# Substitutions in a nanobody directed at a DUF2293 domain-containing protein

A surface that mixes charged and nonpolar side chains poses a difficult problem for a binder, which must cover the hydrophobic groups without burying charges that have no partner. The site considered here, on a DUF2293 domain-containing protein from Hyphomicrobiales, was of this kind: largely helical, with arginines, glutamates and histidines set among leucines, a methionine and aromatic rings.

Target sequence: MPRTPRKERISRYSHAVVCQHVRKKHPGCPDFAVERIAAEIAGREWKGATLGRAVGIVMQSTLRHLMTEYETLLLHGIDREDARRRVQPKIEAMLAVWKRPPVSAGVVSR

Starting nanobody (VHH): EVQLVESGGGLVQAGGSLRLFCAASGFTVSLTNMAWLRQAPGKRREWVALINIFGGTAYAKSVKDRFTISRDNAKNTVSLQMNSLKPEDTAIYFCAKKDWEFDNTVYSWGQGTQVTVSS

Modelled complex:
């Protein structure tokens, strides 16, 4: 009985569609990251998630695991919550860079 | 499909050196975090070394300054140079693709290669 819609749909997103979405919404995202995000999203089924939500989830995890010291902190025994807290500012900074066009951004740092 | 094949293990005297190799297929090593783990008899598998996509490396305290992880992107391989070997380095060594599922670490690893260090 769906008085409130349930997010039980299973969705699949093609590699090409994900690439187009990421490049449109995050024009400063470098090509290797676009490829990695698209491969991750296209390689699985998504329950109750729009493409935008799937991209947001995978961008956060990709940045955390590949673009910060998160993995190194975990290997040295830092607990997960503390490691996440330590690297979150860098994730946010990189997301901000990725949202800007590379030509008109003016600042490509961090 | 992801495949990892370790080689280069063997018997070596304490103080000696050995170089391990890992041939990867089904993915590009330069686009993922790669690691070496080891498991000594009766012990849990433990992390040894990590190389990230930017070439940054990290090592367990017990092997720091003695072991060096590197990769060859053209050959799609990862290596572990092990110097100043000690008997406590005796273990099966595993090459691993270190990945994630949301916040959970996911490893894919090979069959391993035996390293035995005699005193």

Residues are numbered sequentially along each chain, without an antibody numbering scheme. Every structure was predicted, and every verdict on binding was computed from those structures rather than measured. Each candidate was made from, and compared with, the best design so far, called the template.

## F102W

Binder F102, in CDR3, lay against target W46 and I57, and its backbone hydrogen-bonded to target H65. Replacing it with tryptophan was predicted to leave the stability of the complex about the same, and the template was kept. The indole preserved these contacts and also reached target R44, but the extra surface apparently added little.

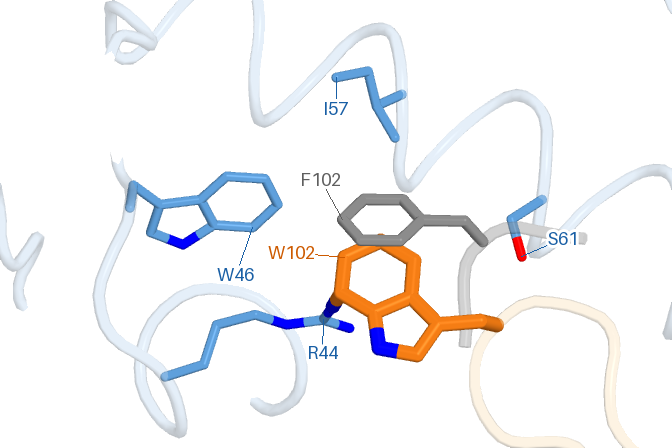
F102W beside target R44, W46, I57 and S61, with the old side chain in gray, the new one in orange and target residues in blue. In every panel, a dashed line is a polar contact in that particular model; the discussion ignores those that don't recur across predictions.

## F102W/D103A

This candidate repeated F102W and changed the adjacent D103, which formed salt bridges with target R64 and R84, to alanine. The pair was predicted to destabilize the complex strongly, and no reliable binding mode emerged. Because F102W alone had been neutral, the damage pointed to D103A, which probably left the target arginines without a countercharge.

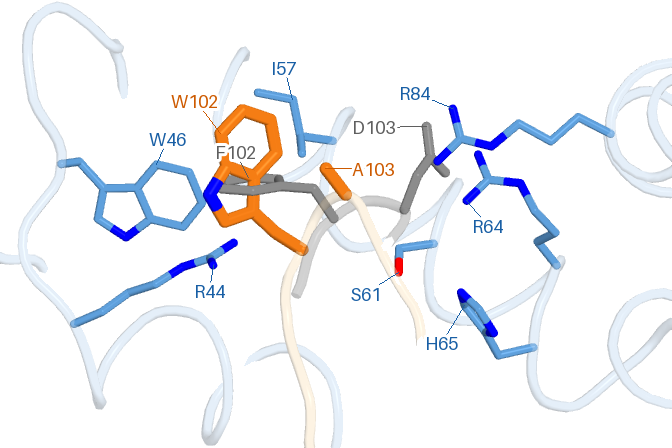
F102W/D103A with target R44, W46, I57, R64, H65 and R84.

## L31V/F54G

Binder L31 in CDR1 touched target F32 and made a backbone hydrogen bond to target R36, while binder F54 in CDR2 rested on target M67. Shortening them to valine and glycine was predicted to destabilize the complex. The nanobody could not be placed with confidence. Lost nonpolar surface or a more flexible CDR2 may have been responsible, but the two substitutions could not be separated.

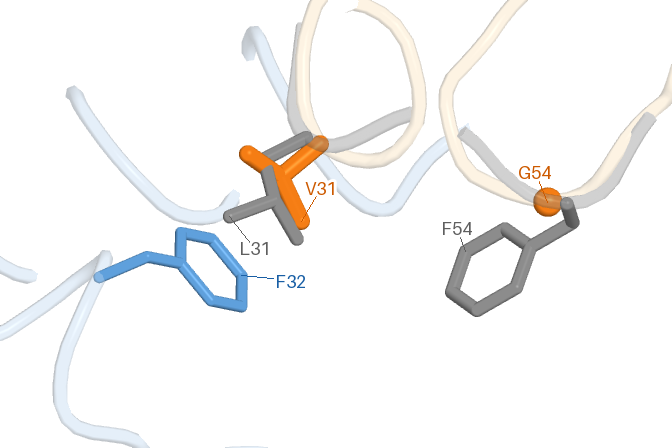
L31V/F54G near target F32, with the old binder laid onto the new pose.

## W100N

Asparagine replaced binder W100, whose ring extended from CDR3 to meet target R36, S61, T62, H65 and L66. A large destabilization was predicted, with no dependable pose. A small amide presumably could not cover the broad patch that the indole had occupied.

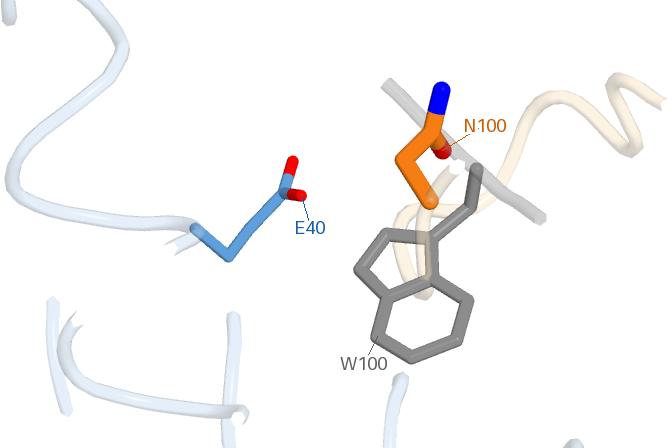
W100N near target E40, with the old binder superimposed on the new pose.

## W100E

The same tryptophan, lying between target R36 and the stretch from S61 to L66, was next changed to glutamate. This too was predicted to destabilize the complex severely, and the binding geometry was uncertain. A carboxylate could in principle pair with target R36, but any such attraction seemed insufficient to replace the packing of the ring.

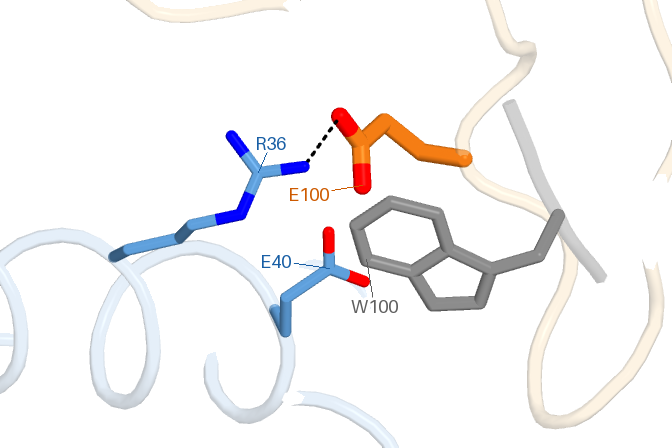
W100E with target R36 and E40, the old binder overlaid on the new pose.

## D99Y

Binder D99 in CDR3, the salt-bridge partner of target R36, became tyrosine. The substitution was predicted to destabilize the complex. No trustworthy contacts could be assigned, although the loss of the ion pair offered a likely explanation.

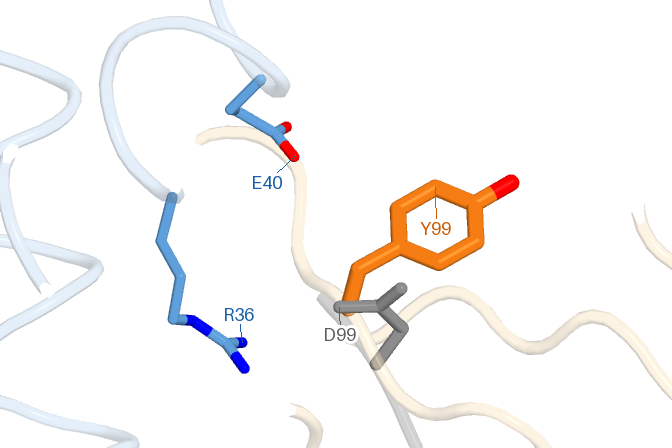
D99Y beside target R36 and E40.

## K98R

Binder K98 in CDR3 lay along target E71 and formed a salt bridge with it. Arginine in its place was predicted to stabilize the complex greatly, and this candidate became the template. R98 kept the salt bridge and now packed against target L75, although the backbone hydrogen bond from binder F102 to target H65 disappeared. The longer side chain, with its flat guanidinium group, seemed able to serve the acid and the nearby leucine at once.

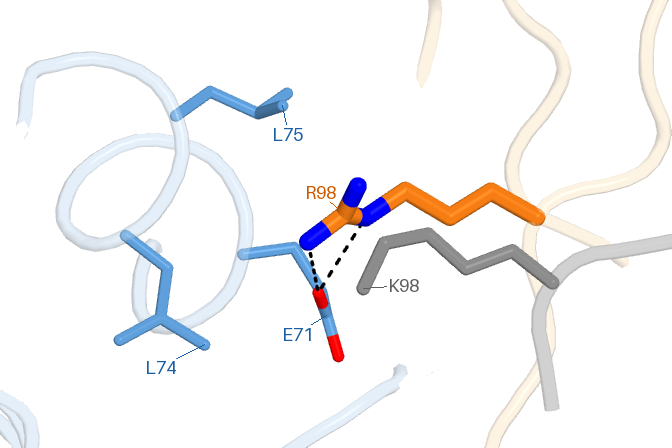
K98R with target E71, L74 and L75.

## Y107F

On the K98R template, phenylalanine replaced binder Y107, a CDR3 residue that only grazed target L75. Removing this single hydroxyl was predicted to destabilize the complex sharply, leaving no well-defined pose. So faint a contact did not explain the result; the hydroxyl may have helped to hold CDR3 in shape.

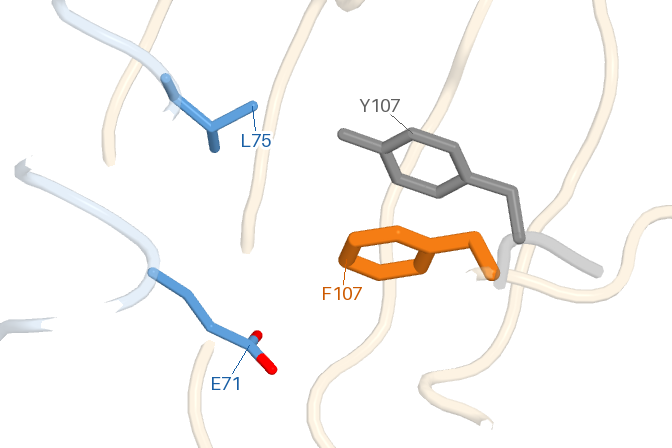
Y107F near target E71 and L75.

## F54I/T105S

Binder F54, which rested on target M67, became isoleucine, and binder T105 in CDR3, marginally in contact with target E71, became serine. Together they were predicted to stabilize the complex, and both joined K98R in the template.

S105 hydrogen-bonded to target E71. I54 only brushed target E69 and K90, while its neighbor I53 took up the packing against target M67. Binder D103 gained a hydrogen bond to target S61, as binder W100 lost one, and also made a backbone hydrogen bond to target H65. The smaller side chains may have let both loops settle more favorably, but neither substitution could be credited alone.

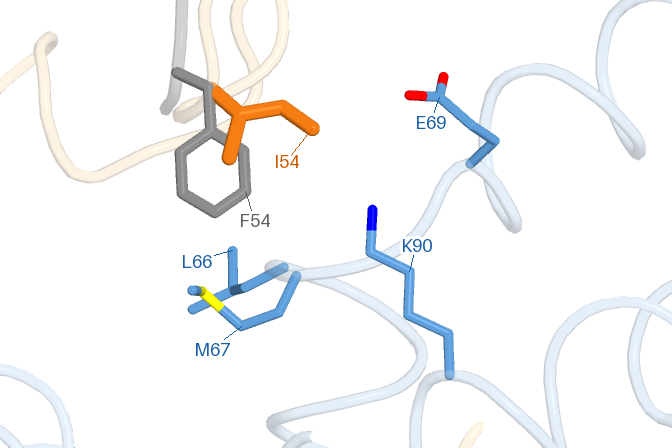
F54I with target L66, M67, E69 and K90.

## N33D/Y59N

Binder N33 in CDR1, hydrogen-bonded to the backbone of target H65, was changed to aspartate, and binder Y59 in CDR2, lightly touching target H76, to asparagine. The prediction was a much less stable complex, without a credible pose. Unlike an amide, a carboxylate cannot donate a hydrogen bond to a backbone carbonyl. That may have mattered here, though Y59N could also have contributed.

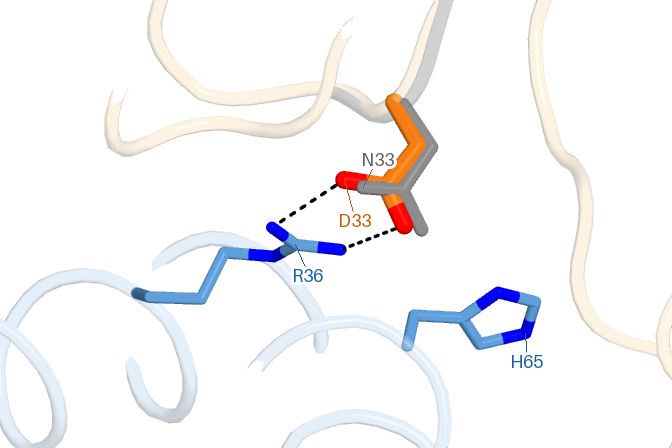
N33D with target R36 and H65, the old binder laid onto the new pose.

## N52T/R98T

Threonine replaced both binder N52, a CDR2 residue that skirted target T68 and E69, and binder R98, which paired with target E71 and packed against it and L75. These substitutions were predicted to destabilize the complex strongly. T52 scarcely reached target T72, and T98 made only a glancing contact with target R36. New contacts from binder F102 and D103 came with losses elsewhere. The missing salt bridge to target E71 was a plausible cause, but was not isolated.

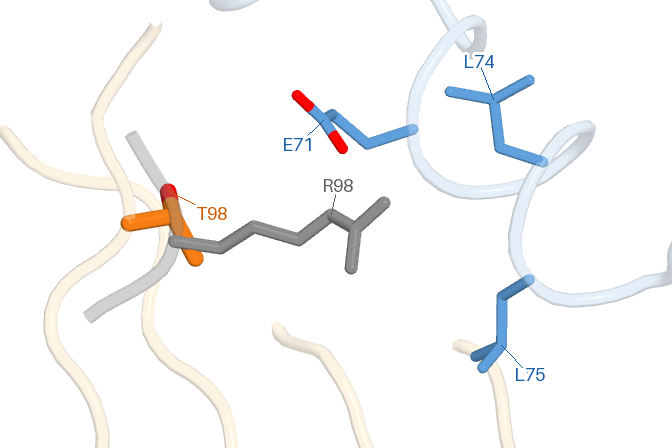
R98T beside target E71, L74 and L75.

## N52Q/R98F

The same binder residues, N52 near target T68 and E69 and R98 on target E71 and L75, became glutamine and phenylalanine. Again a large destabilization was predicted. Q52 hydrogen-bonded to the backbone of target H65 and L66, while F98 lay against target E71 without balancing its charge. Binder L50 and I53 lost their packing on target L75 and M67, respectively. The new hydrogen bonds apparently could not offset these losses.

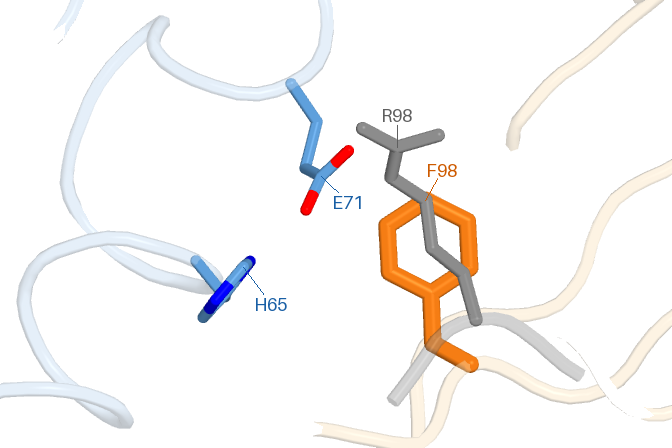
R98F with target H65 and E71, the old binder superimposed on the new pose.

## F102N

In this template binder F102 leaned on target R44. Exchanging it for asparagine was predicted neither to stabilize nor to destabilize the complex appreciably, and the substitution was not retained. N102 hardly touched target R44, and binder D103 lost its hydrogen bond to target S61. Together with F102W, this suggested that the side chain at binder position 102 contributed little.

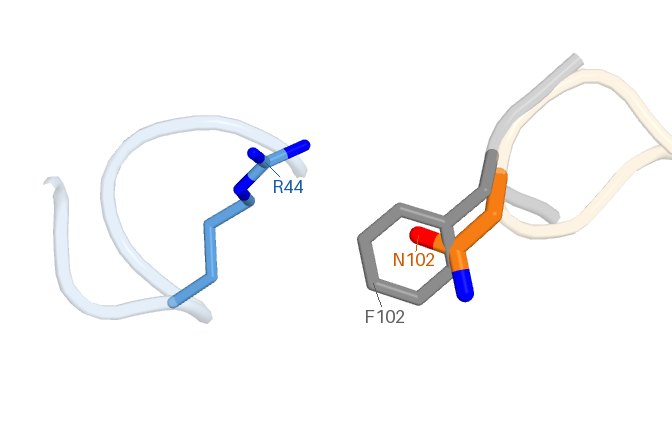
F102N beside target R44.

## T32N

Binder T32 in CDR1, which had no persistent contact with the target, became asparagine. Predicted stability was essentially unchanged, so the template stood. N32 hydrogen-bonded to target R36, while binder D103 traded its hydrogen bond to target S61 for a backbone one to target R80. A new polar contact may gain little when it merely replaces bonds to water.

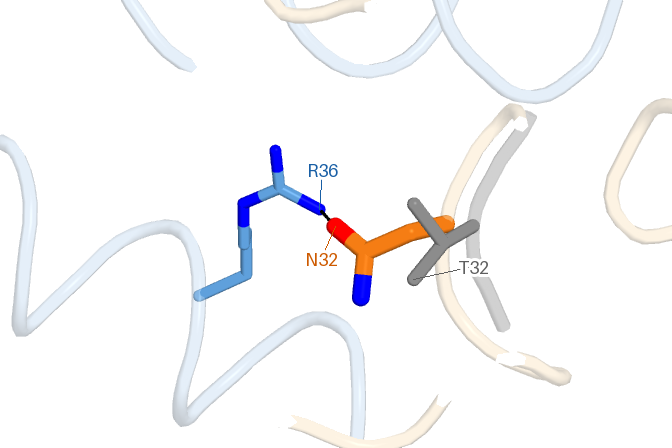
T32N beside target R36.

## I53V/W100D

Valine replaced binder I53, which covered target F32, L66 and M67, and aspartate replaced binder W100, which met target R36, T62, H65 and L66. The combination was predicted to destabilize the complex.

V53 kept target F32 and L66 and added a backbone hydrogen bond to the latter, but lost M67. D100 formed a salt bridge with target R36 as binder D99 gave up its own. Binder L31 and N33 gained contacts, whereas R98 lost its packing. The ion pair had thus only moved, probably leaving the missing ring incompletely compensated. These rearrangements might explain why the penalty was milder than for W100N or W100E, although the template also differed.

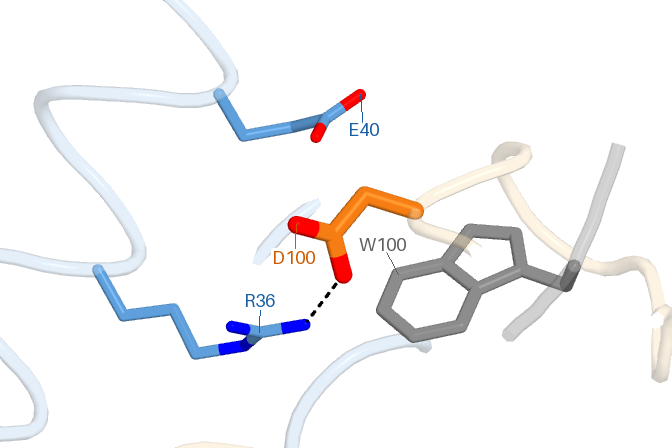
W100D with target R36 and E40, the old binder overlaid on the new pose.

## R98Y/W100I

Binder R98, on target E71 and L75, became tyrosine, and binder W100, on the patch around target H65, became isoleucine. The complex was predicted to be greatly destabilized. In a shifted pose, Y98 hydrogen-bonded to target H65 and E71 and packed against them and L66, while I100 touched target S61 and H65. Binder L31 lost its packing on target F32, and binder D99 its salt bridge to target R36. The new contacts seemed a poor exchange for the charge and the indole.

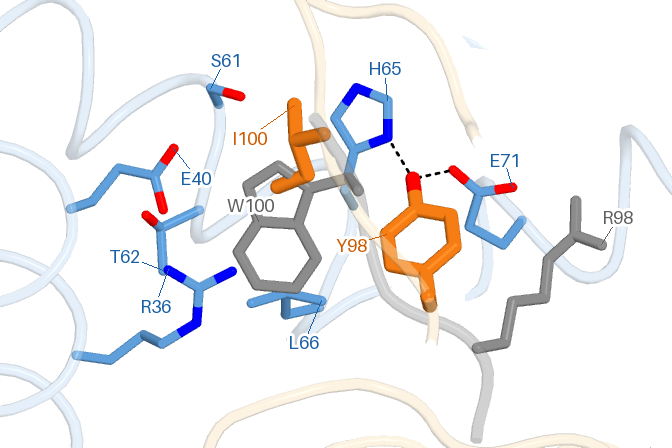
R98Y/W100I with target R36, S61, T62, H65, L66 and E71.

## R98F

Phenylalanine was introduced alone at binder R98, the partner of target E71 and L75. It was predicted to destabilize the complex severely, and no convincing pose was found. R98F therefore did not need N52Q to do harm, which supported the inference that this position required a positive charge facing target E71.

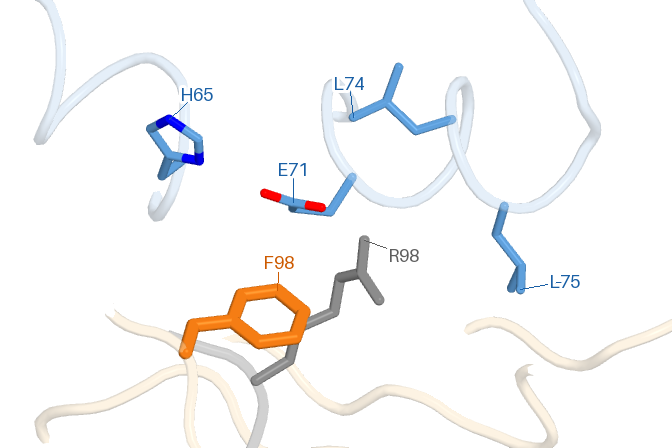
R98F with target H65, E71, L74 and L75.

## The design carrying F54I/R98/S105

The best design overall carried F54I/K98R/T105S. Its interface was modelled with confidence, and its complex was predicted to be far more stable than the starting one.

Final sequence: EVQLVESGGGLVQAGGSLRLFCAASGFTVSLTNMAWLRQAPGKRREWVALINIIGGTAYAKSVKDRFTISRDNAKNTVSLQMNSLKPEDTAIYFCAKRDWEFDNSVYSWGQGTQVTVSS

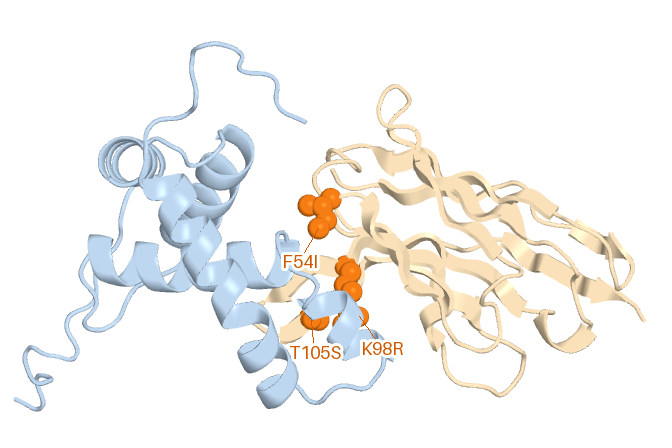
The whole final complex, with the target in pale blue, the binder in pale orange and the side chains that differ from the start as orange spheres.

The predictions favored a CDR3 that matched the target's charges around a large aromatic anchor. On the binder, this meant arginine at 98 for target E71 and L75, aspartate at 99 for target R36, tryptophan at 100 for the patch around target H65 and L66, and aspartate at 103 for target R64, R80 and R84. Binder I54 and S105 were favored as a pair. Around this core, binder L31 and I53 covered target F32, binder W47 and L50 covered target L75, and binder N33 hydrogen-bonded to the target backbone, although none of these was tested alone.

Binder positions 32 and 102 tolerated the substitutions tried, without gain. The predictions argued against removing the charges at binder positions 98, 99 and 103, shrinking W100, or deleting the hydroxyl of Y107, and new hydrogen bonds elsewhere did not make up for losing the arginine or the tryptophan.